The target is a PilZ domain-containing protein from Sporosarcina.

Target sequence: MLYKRHEYFRHSFGTPLEATFRILVEGSTNESNPGKCLLLDISPGGSKIISSFDLPVEGMSGSIHLKLEFTLFETPIDIDGKIAWKKHTVDGFQYGIDFVEDPSVAKLIVDELKLRRRTEIGPTDGKKS

Starting minibinder sequence: QKKLTEGEAAFIAAKANAQLGEPFKERMKIEIENGEFVLKAKDENGKLLSQDTADTEEEKEMLISIVKKQLEDLKQ

The two are predicted to dock like this:
Amino acid sequence: MLYKRHEYFRHSFGTPLEATFRILVEGSTNESNPGKCLLLDISPGGSKIISSFDLPVEGMSGSIHLKLEFTLFETPIDIDGKIAWKKHTVDGFQYGIDFVEDPSVAKLIVDELKLRRRTEIGPTDGKKS
Amino acid sequence: QKKLTEGEAAFIAAKANAQLGEPFKERMKIEIENGEFVLKAKDENGKLLSQDTADTEEEKEMLISIVKKQLEDLKQ
Repeated sequence: MLYKRHEYFRHSFGTPLEATFRILVEGSTNESNPGKCLLLDISPGGSKIISSFDLPVEGMSGSIHLKLEFTLFETPIDIDGKIAWKKHTVDGFQYGIDFVEDPSVAKLIVDELKLRRRTEIGPTDGKKS
Repeated sequence: QKKLTEGEAAFIAAKANAQLGEPFKERMKIEIENGEFVLKAKDENGKLLSQDTADTEEEKEMLISIVKKQLEDLKQ
């Protein structure tokens, strides 16, 4: 998916966010054991991650699907995505993840990012209604 | 619908930054980098906690709206 239908700004983490992923190969019901990764950025439509795992994107005839799990503020988020691109770097492998469209999870990502930003900036105790 | 020129965006960013009071003025700052709006959130020591980047006109308008909302919430 090259275009974002749910245009939203991109949130980059100052300290990359810990996450886990599980690999699903198209046509398989088996999930891999969880692998660790770090989210470098996120939007409601996707994420850039980095991992030490060298996923065989080049050799697959079908798409590689991920189940990605992470928490932005307090509610655990579980979302499926497809690997859109892979890049080898000195620190490991970067993957661009396009999330499967799910409006309720997209809204949860947005809401959790708003809460996360409030805690990063400081207390909101003194605001007026 | 309404699109922001670079000049309008720069003015709104400067106004938002100027309206931040203590302790927030060093911790939340809107910058323009390579034609993109970048909202940086920093801790008390200046360490970058996160940043949000908007590069399309739609995304820039959304980011400005969110910042205005946050600034209104921080006012006395």

All structures and binding outcomes described here are computed predictions, not laboratory measurements.

The first step, Pro23→Tyr in helix 1 of the binder, is predicted to improve binding. The starting design cannot be placed reliably on the target, whereas the variant settles into a defined position, with Tyr23 just grazing the target's Pro123. So light a contact explains little. Proline lacks the backbone NH used in helical hydrogen bonds, so its removal may matter as much as the new ring. Tyr23 joins the parent sequence, the best design so far, on which each new mutation is made.

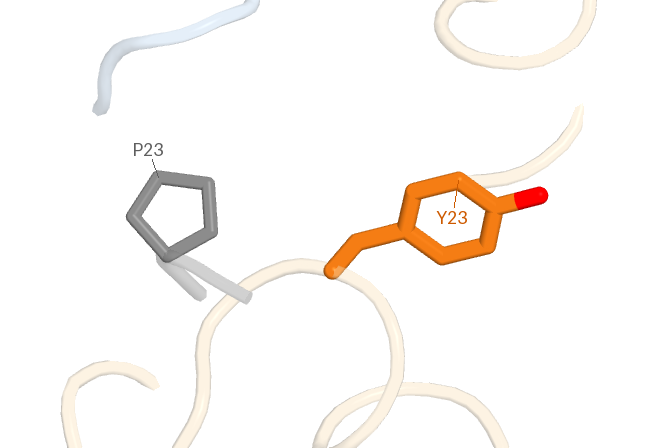
Pro23→Tyr, with the old binder overlaid on the new pose; close-ups show the old side chain in gray, the new in orange and target residues in blue, though none is near enough to appear here. Dashes in these pictures mark polar contacts in a single prediction; the discussion ignores those that don't recur across predictions.

Leu49→Glu, in the binder's strand 3, is expected to reduce affinity sharply. Leu49 makes a backbone hydrogen bond with the target's Gly14 and rests against its Glu120. Glutamate would replace that nonpolar cover with a negative charge beside another, which may be why no reliable complex emerges. The parent sequence keeps Leu49.

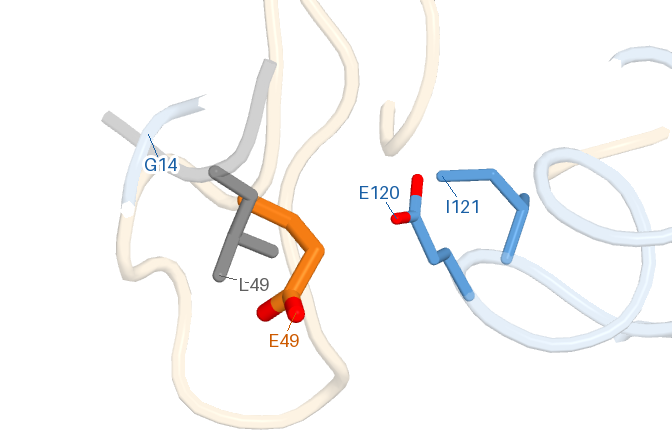
Leu49→Glu beside target residues Gly14, Glu120 and Ile121.

In the adjoining binder loop, Leu48→Lys ranks far worse than the parent sequence. Leu48 only brushes the target's Gly14, yet the lysine variant has no dependable binding mode. The contacts do not account for a loss this large, and the mutation is dropped.

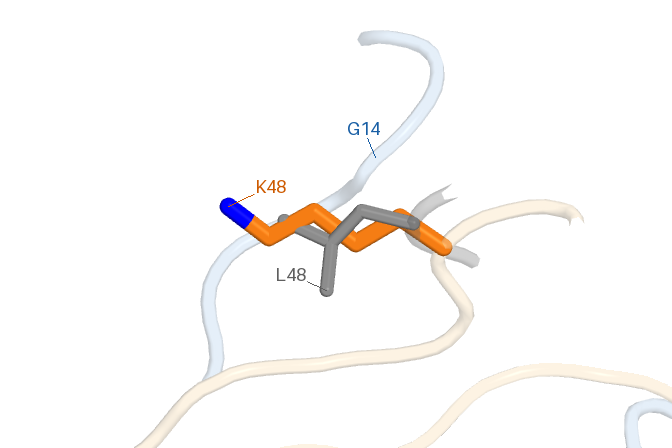
Leu48→Lys overlaid on the parent's pose, with target Gly14.

Glu59→Tyr, in helix 2, is expected to give a much weaker binder. Glu59 lies against the target's Tyr8 and Phe9, and with tyrosine the binder's placement becomes uncertain. Aromatic neighbors do not guarantee room for another ring, and the slimmer, more flexible glutamate may simply fit better. Glu59 stays.

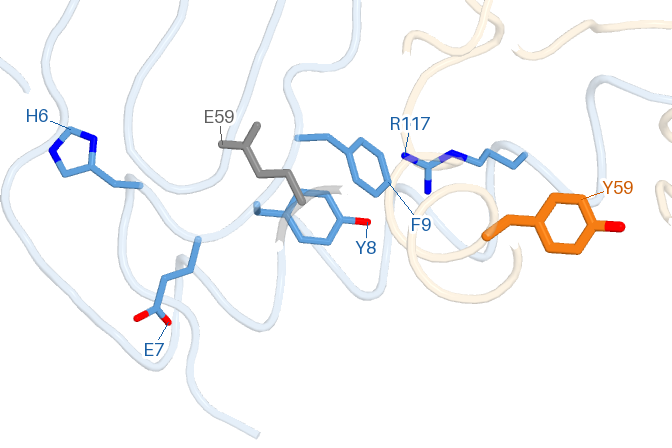
Glu59→Tyr on the parent's pose, among target His6, Glu7, Tyr8, Phe9 and Arg117.

With Asp52→Ser in strand 3, the design is predicted to bind far worse. Asp52 sits against the target's Phe9 and His11, hydrogen-bonds to that histidine and forms a salt bridge with the target's Arg117. Serine is polar but shorter and uncharged, so it cannot supply the salt bridge and may fall short of the histidine. The variant finds no convincing position and is set aside.

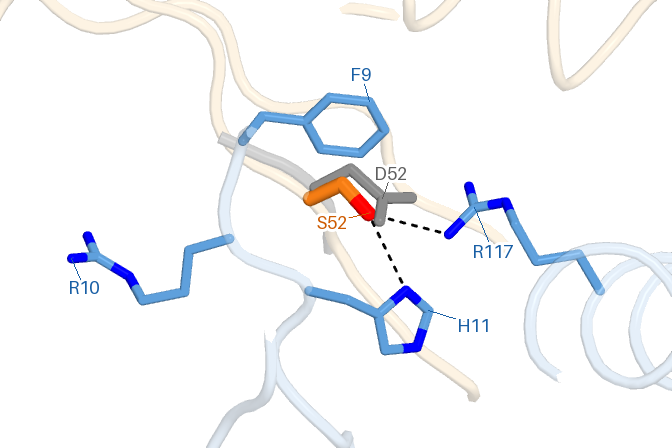
Asp52→Ser with target Phe9, Arg10, His11 and Arg117.

The next step, Leu63→Thr in helix 2, ranks much worse. Leu63 leans on the target's Phe9, a natural pairing of a hydrocarbon side chain with an aromatic ring, while the threonine variant yields no well-defined complex. Threonine is shorter, more polar and less suited to helices, so it could weaken both the contact and the helix presenting it. Leu63 is retained.

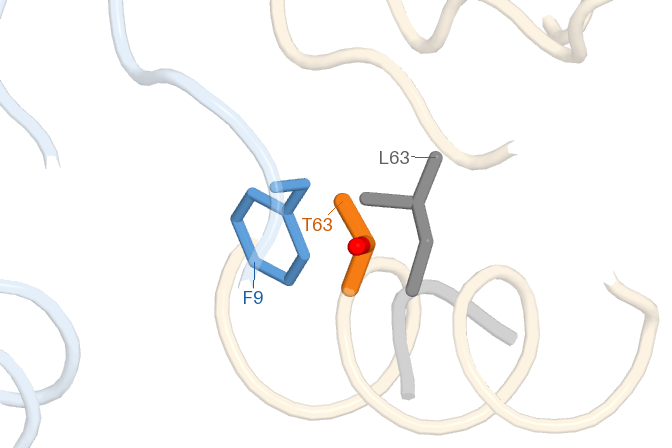
Leu63→Thr on the parent's pose, next to target Phe9.

A large drop in affinity is expected from Leu48→His, in the loop before strand 3. As with lysine, the binder can no longer be placed reliably, although leucine has only a glancing contact with the target's Gly14. Both replacements are more polar, so perhaps leucine helps shape the binder's own loop, but the interface offers no clear explanation. Leu48 remains.

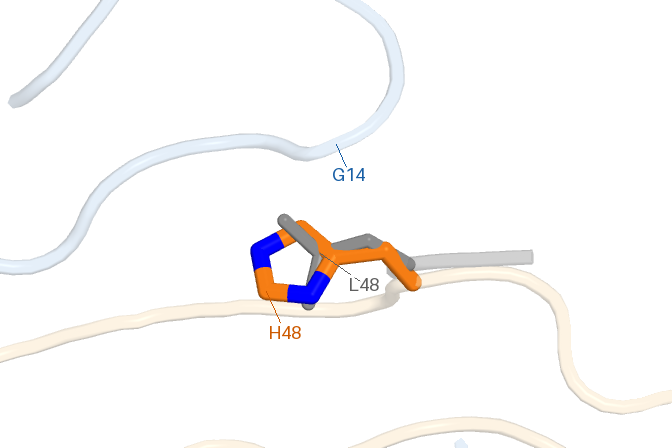
Leu48→His on the parent's pose, near target Gly14.

Gln70→Tyr, in helix 2, is predicted to bind far better. Gln70 lightly touches the target's Arg117 and Arg118, and Tyr70 is in similarly light contact with its Arg118 and Ile121. More changes elsewhere: binder Tyr23 gains a backbone hydrogen bond with target Thr124, binder Lys25 comes to rest against that threonine, and binder Ala41 loses contact with target Ile121. The larger ring may alter how this end of the target sits on the binder, a reminder to look beyond the mutated residue. Tyr70 is carried forward with Tyr23.

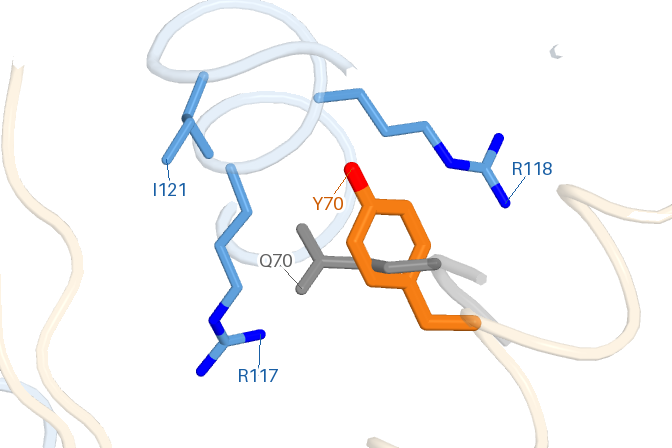
Gln70→Tyr with target Arg117, Arg118 and Ile121.

Against this new parent sequence, Asp52→Ile in strand 3 ranks far worse. Isoleucine could in principle lie against the target's Phe9, but its side chain can neither hydrogen-bond to target His11 nor pair with the charge of target Arg117. No trustworthy complex is found, suggesting that nonpolar bulk cannot stand in for those polar interactions. Asp52 is kept.

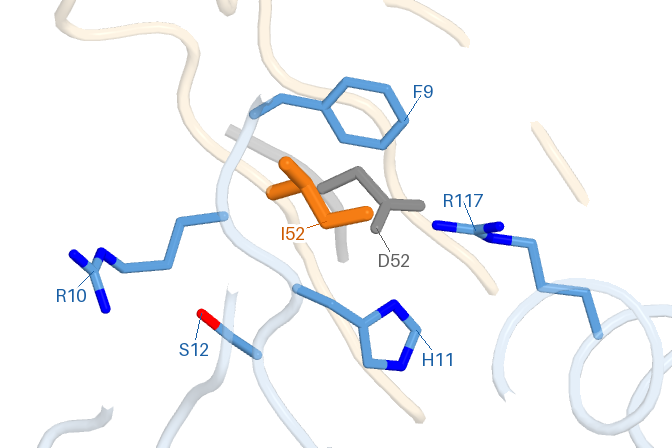
Asp52→Ile on the parent's pose, with target Phe9, Arg10, His11, Ser12 and Arg117.

Gln51→Ser, also in strand 3, is expected to reduce affinity greatly. Both residues make the same backbone hydrogen bond with the target's Ser12, so the local contact does not explain the result. Farther away, binder Tyr23 loses its bond to target Thr124, and binder Phe24 parts from target Gly122 and Pro123. The glutamine side chain may support that arrangement indirectly, and it stays in the parent sequence.

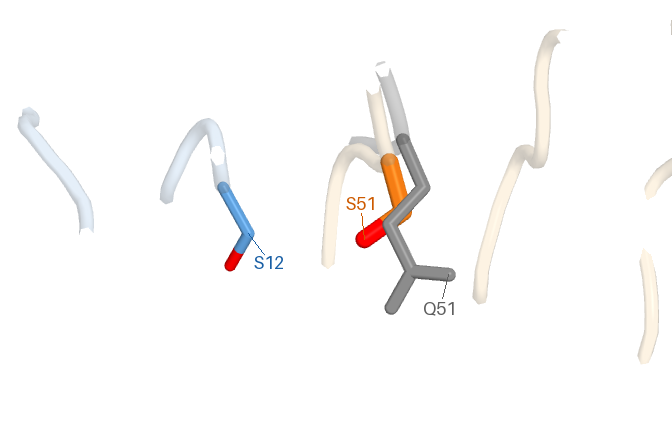
Gln51→Ser opposite target Ser12.

The helix 2 mutation Ile66→Arg is expected to make a far weaker binder. Ile66 offers a nonpolar surface to the target's Phe9. Arginine would bring a positive charge to that spot, in the vicinity of the target's positive Lys114 and Arg117, a plausible reason why the variant has no settled position. It is not carried forward.

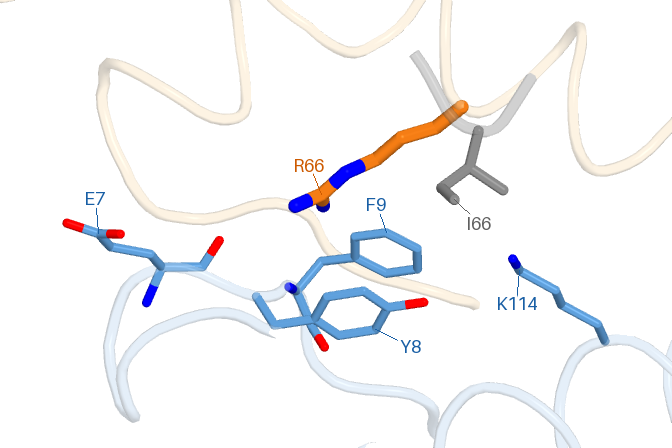
Ile66→Arg on the parent's pose, with target Glu7, Tyr8, Phe9 and Lys114.

Back in strand 3, Leu49→Phe is predicted to bind much worse. Leucine's contacts with the target's Gly14 and Glu120 give way to an uncertain complex, even though the side chain remains hydrophobic. Taken with the glutamate result, this suggests that the position needs leucine's size and shape as well as its nonpolar character. The parent sequence is unchanged.

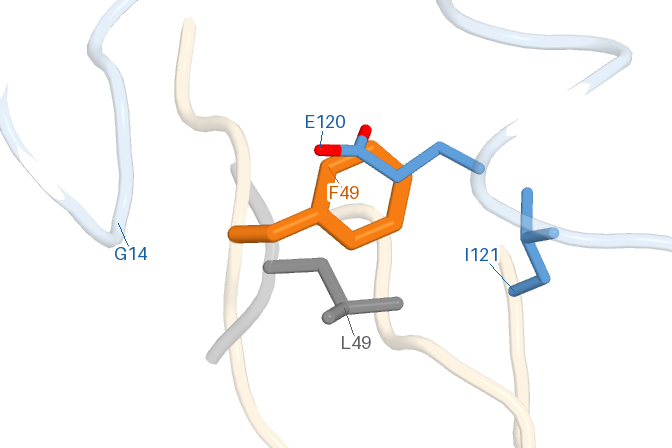
Leu49→Phe on the parent's pose, with target Gly14, Glu120 and Ile121.

Leu74→Gln, near the end of helix 2, ranks far worse. Leu74 nestles against the target's Pro123, whose hydrocarbon ring suits a nonpolar partner. Glutamine's amide is probably a poor match for that surface, and the variant cannot be positioned with any certainty. Leu74 stays.

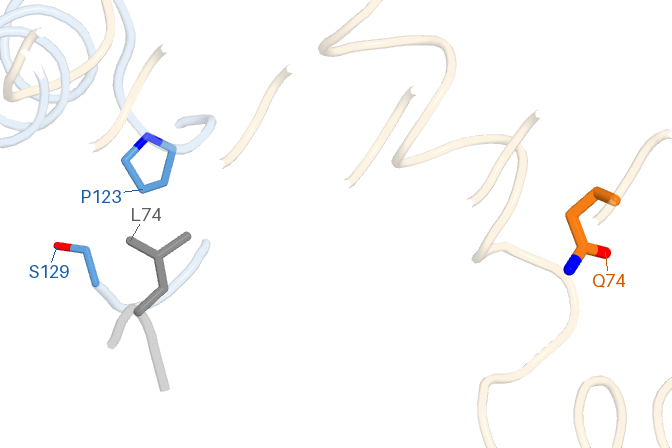
Leu74→Gln on the parent's pose, with target Pro123 and Ser129.

With Ile66→Leu in helix 2, the design is predicted to bind worse. Leucine preserves the contact with the target's Phe9 and also reaches its Arg117. However, binder Tyr23 loses its backbone bond to target Thr124, and binder Phe24 no longer meets target Gly122 and Pro123. A mere change in branching appears able to shift the fit, with distant losses outweighing a local gain. The mutation is not kept.

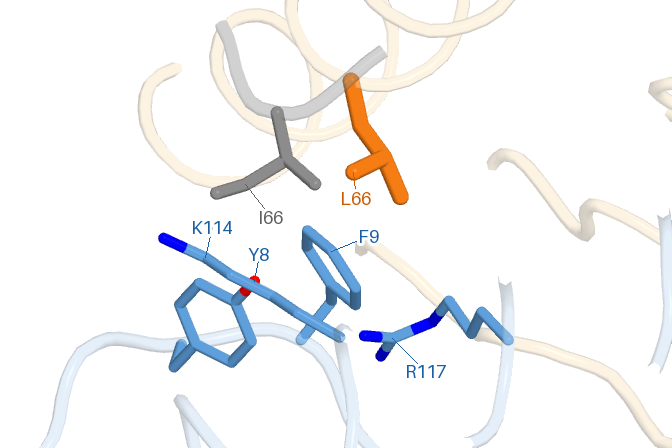
Ile66→Leu among target Tyr8, Phe9, Lys114 and Arg117.

Asp52→Ala, in strand 3, is expected to lower affinity steeply. A methyl group replaces neither the hydrogen bond to the target's His11 nor the salt bridge to its Arg117, and no reliable binding mode remains. Serine, isoleucine and alanine differ in size and polarity yet fare alike, which points to the missing carboxylate as the common cause. Asp52 is retained.

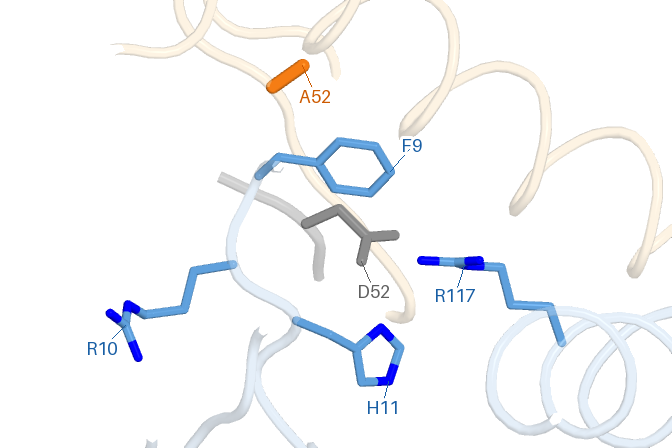
Asp52→Ala on the parent's pose, with target Phe9, Arg10, His11 and Arg117.

Ile66→Phe, in helix 2, is expected to enhance affinity. Phenylalanine keeps isoleucine's contact with the target's Phe9 and adds its Arg117, as leucine does, but without leucine's losses elsewhere. Reaching the arginine is therefore not enough by itself. A flat aromatic ring can pair well with both another ring and arginine's planar charged group, which may make the difference. Phe66 enters the parent sequence alongside Tyr23 and Tyr70.

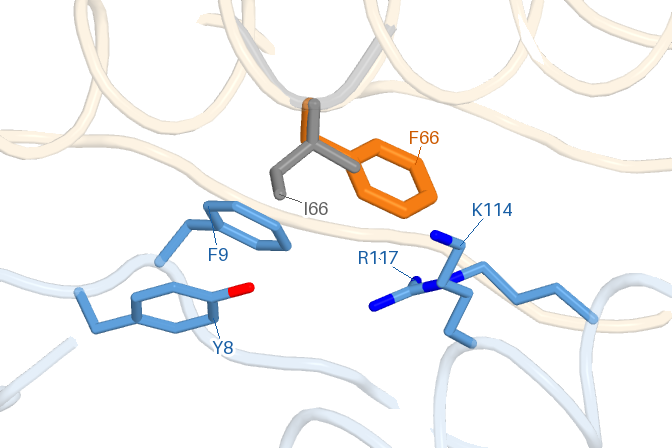
Ile66→Phe among target Tyr8, Phe9, Lys114 and Arg117.

The strand 3 mutation Ser50→Gly ranks far worse than the updated parent sequence. Ser50 hydrogen-bonds to the target's Glu120, whereas glycine only skims its Ser12, Phe13 and Gly14. Binder Phe66 picks up a contact with target Lys114, evidently too little to compensate. Besides removing the hydroxyl, glycine may loosen a strand that needs to stay aligned with the target. Ser50 remains.

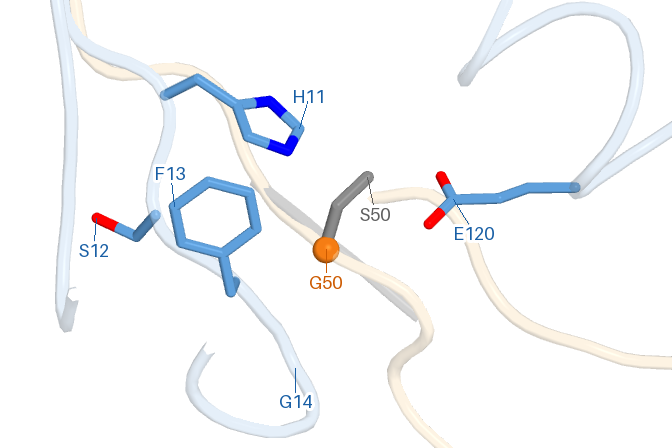
Ser50→Gly with target His11, Ser12, Phe13, Gly14 and Glu120.

A much weaker binder is expected from Glu58→His in helix 2. Glu58 sits near the target's Glu7, so removing its negative charge might seem helpful, yet the histidine variant has no dependable placement. The contacts do not explain this, and an apparent repulsion is evidently no assurance that a residue can be replaced. Glu58 is kept.

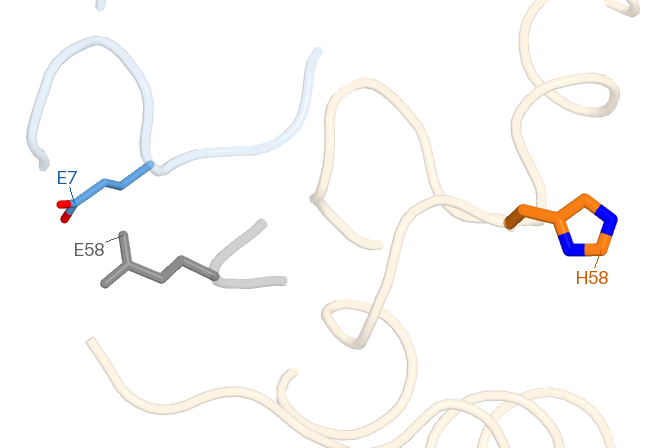
Glu58→His on the parent's pose, near target Glu7.

Phe66→Tyr, in helix 2, ranks about level with the parent sequence. The ring still meets the target's Phe9 and Arg117, and tyrosine adds a hydrogen bond to that arginine and a contact with target Lys114. Binder Met28 and Glu59 also gain contacts, with target Arg117 and His6 respectively, but binder Asp73 loses its salt bridge to target Arg118. The gains and the loss may roughly cancel. Either ring seems to suit the site, and Phe66 stays.

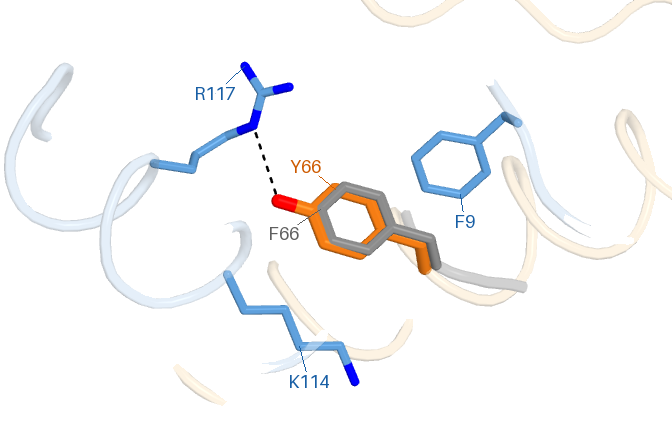
Phe66→Tyr with target Phe9, Lys114 and Arg117.

The best design of the series carries Pro23→Tyr + Ile66→Phe + Gln70→Tyr. It is predicted to bind far better than the start, and its interface is modelled with confidence.

Final sequence: QKKLTEGEAAFIAAKANAQLGEYFKERMKIEIENGEFVLKAKDENGKLLSQDTADTEEEKEMLISFVKKYLEDLKQ

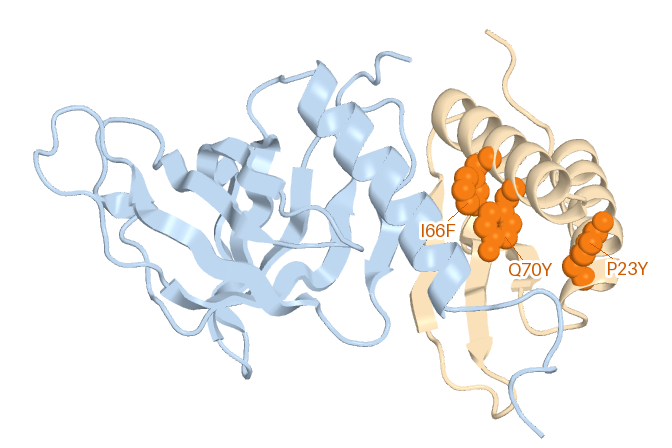
The whole final complex, with the target in pale blue, the binder in pale orange and the changed side chains Tyr23, Phe66 and Tyr70 as orange spheres.

For this target, the predictions favor a binder whose strand 3 pairs with the target's backbone, joining binder Leu49, Gln51 and Thr53 to target Gly14, Ser12 and Arg10. Side chains along this strand matter too. The preferred set is aspartate at 52 for the target's His11 and Arg117, serine at 50 and leucine at 49 for its Glu120, and glutamine at 51.

Around the target's Phe9, the best model places binder Glu59, Met62, Leu63 and an aromatic ring at 66, where phenylalanine or tyrosine also meets target Arg117. Farther along helix 2, tyrosine is favored at 70, lying against target Arg118 in the final complex, while binder Asp73 forms salt bridges with target Lys114 and Arg118. The target's loop from Ile121 to Pro123 is met mostly by aromatic and nonpolar side chains, namely binder Tyr23, Phe24, Met28 and Leu74, with binder Arg27 hydrogen-bonding to the backbone of target Gly122. The roles of binder positions 24, 27, 28, 53, 62 and 73 rest on the modelled structure alone, since no step varies them.

The predictions argue against proline at binder position 23, losing the carboxylate at 52, trimming the side chains at 50 or 51, and placing polar or charged residues where leucines 48, 49, 63 and 74 sit. They also disfavor phenylalanine at 49, histidine at 58, tyrosine at 59, and arginine or leucine at 66.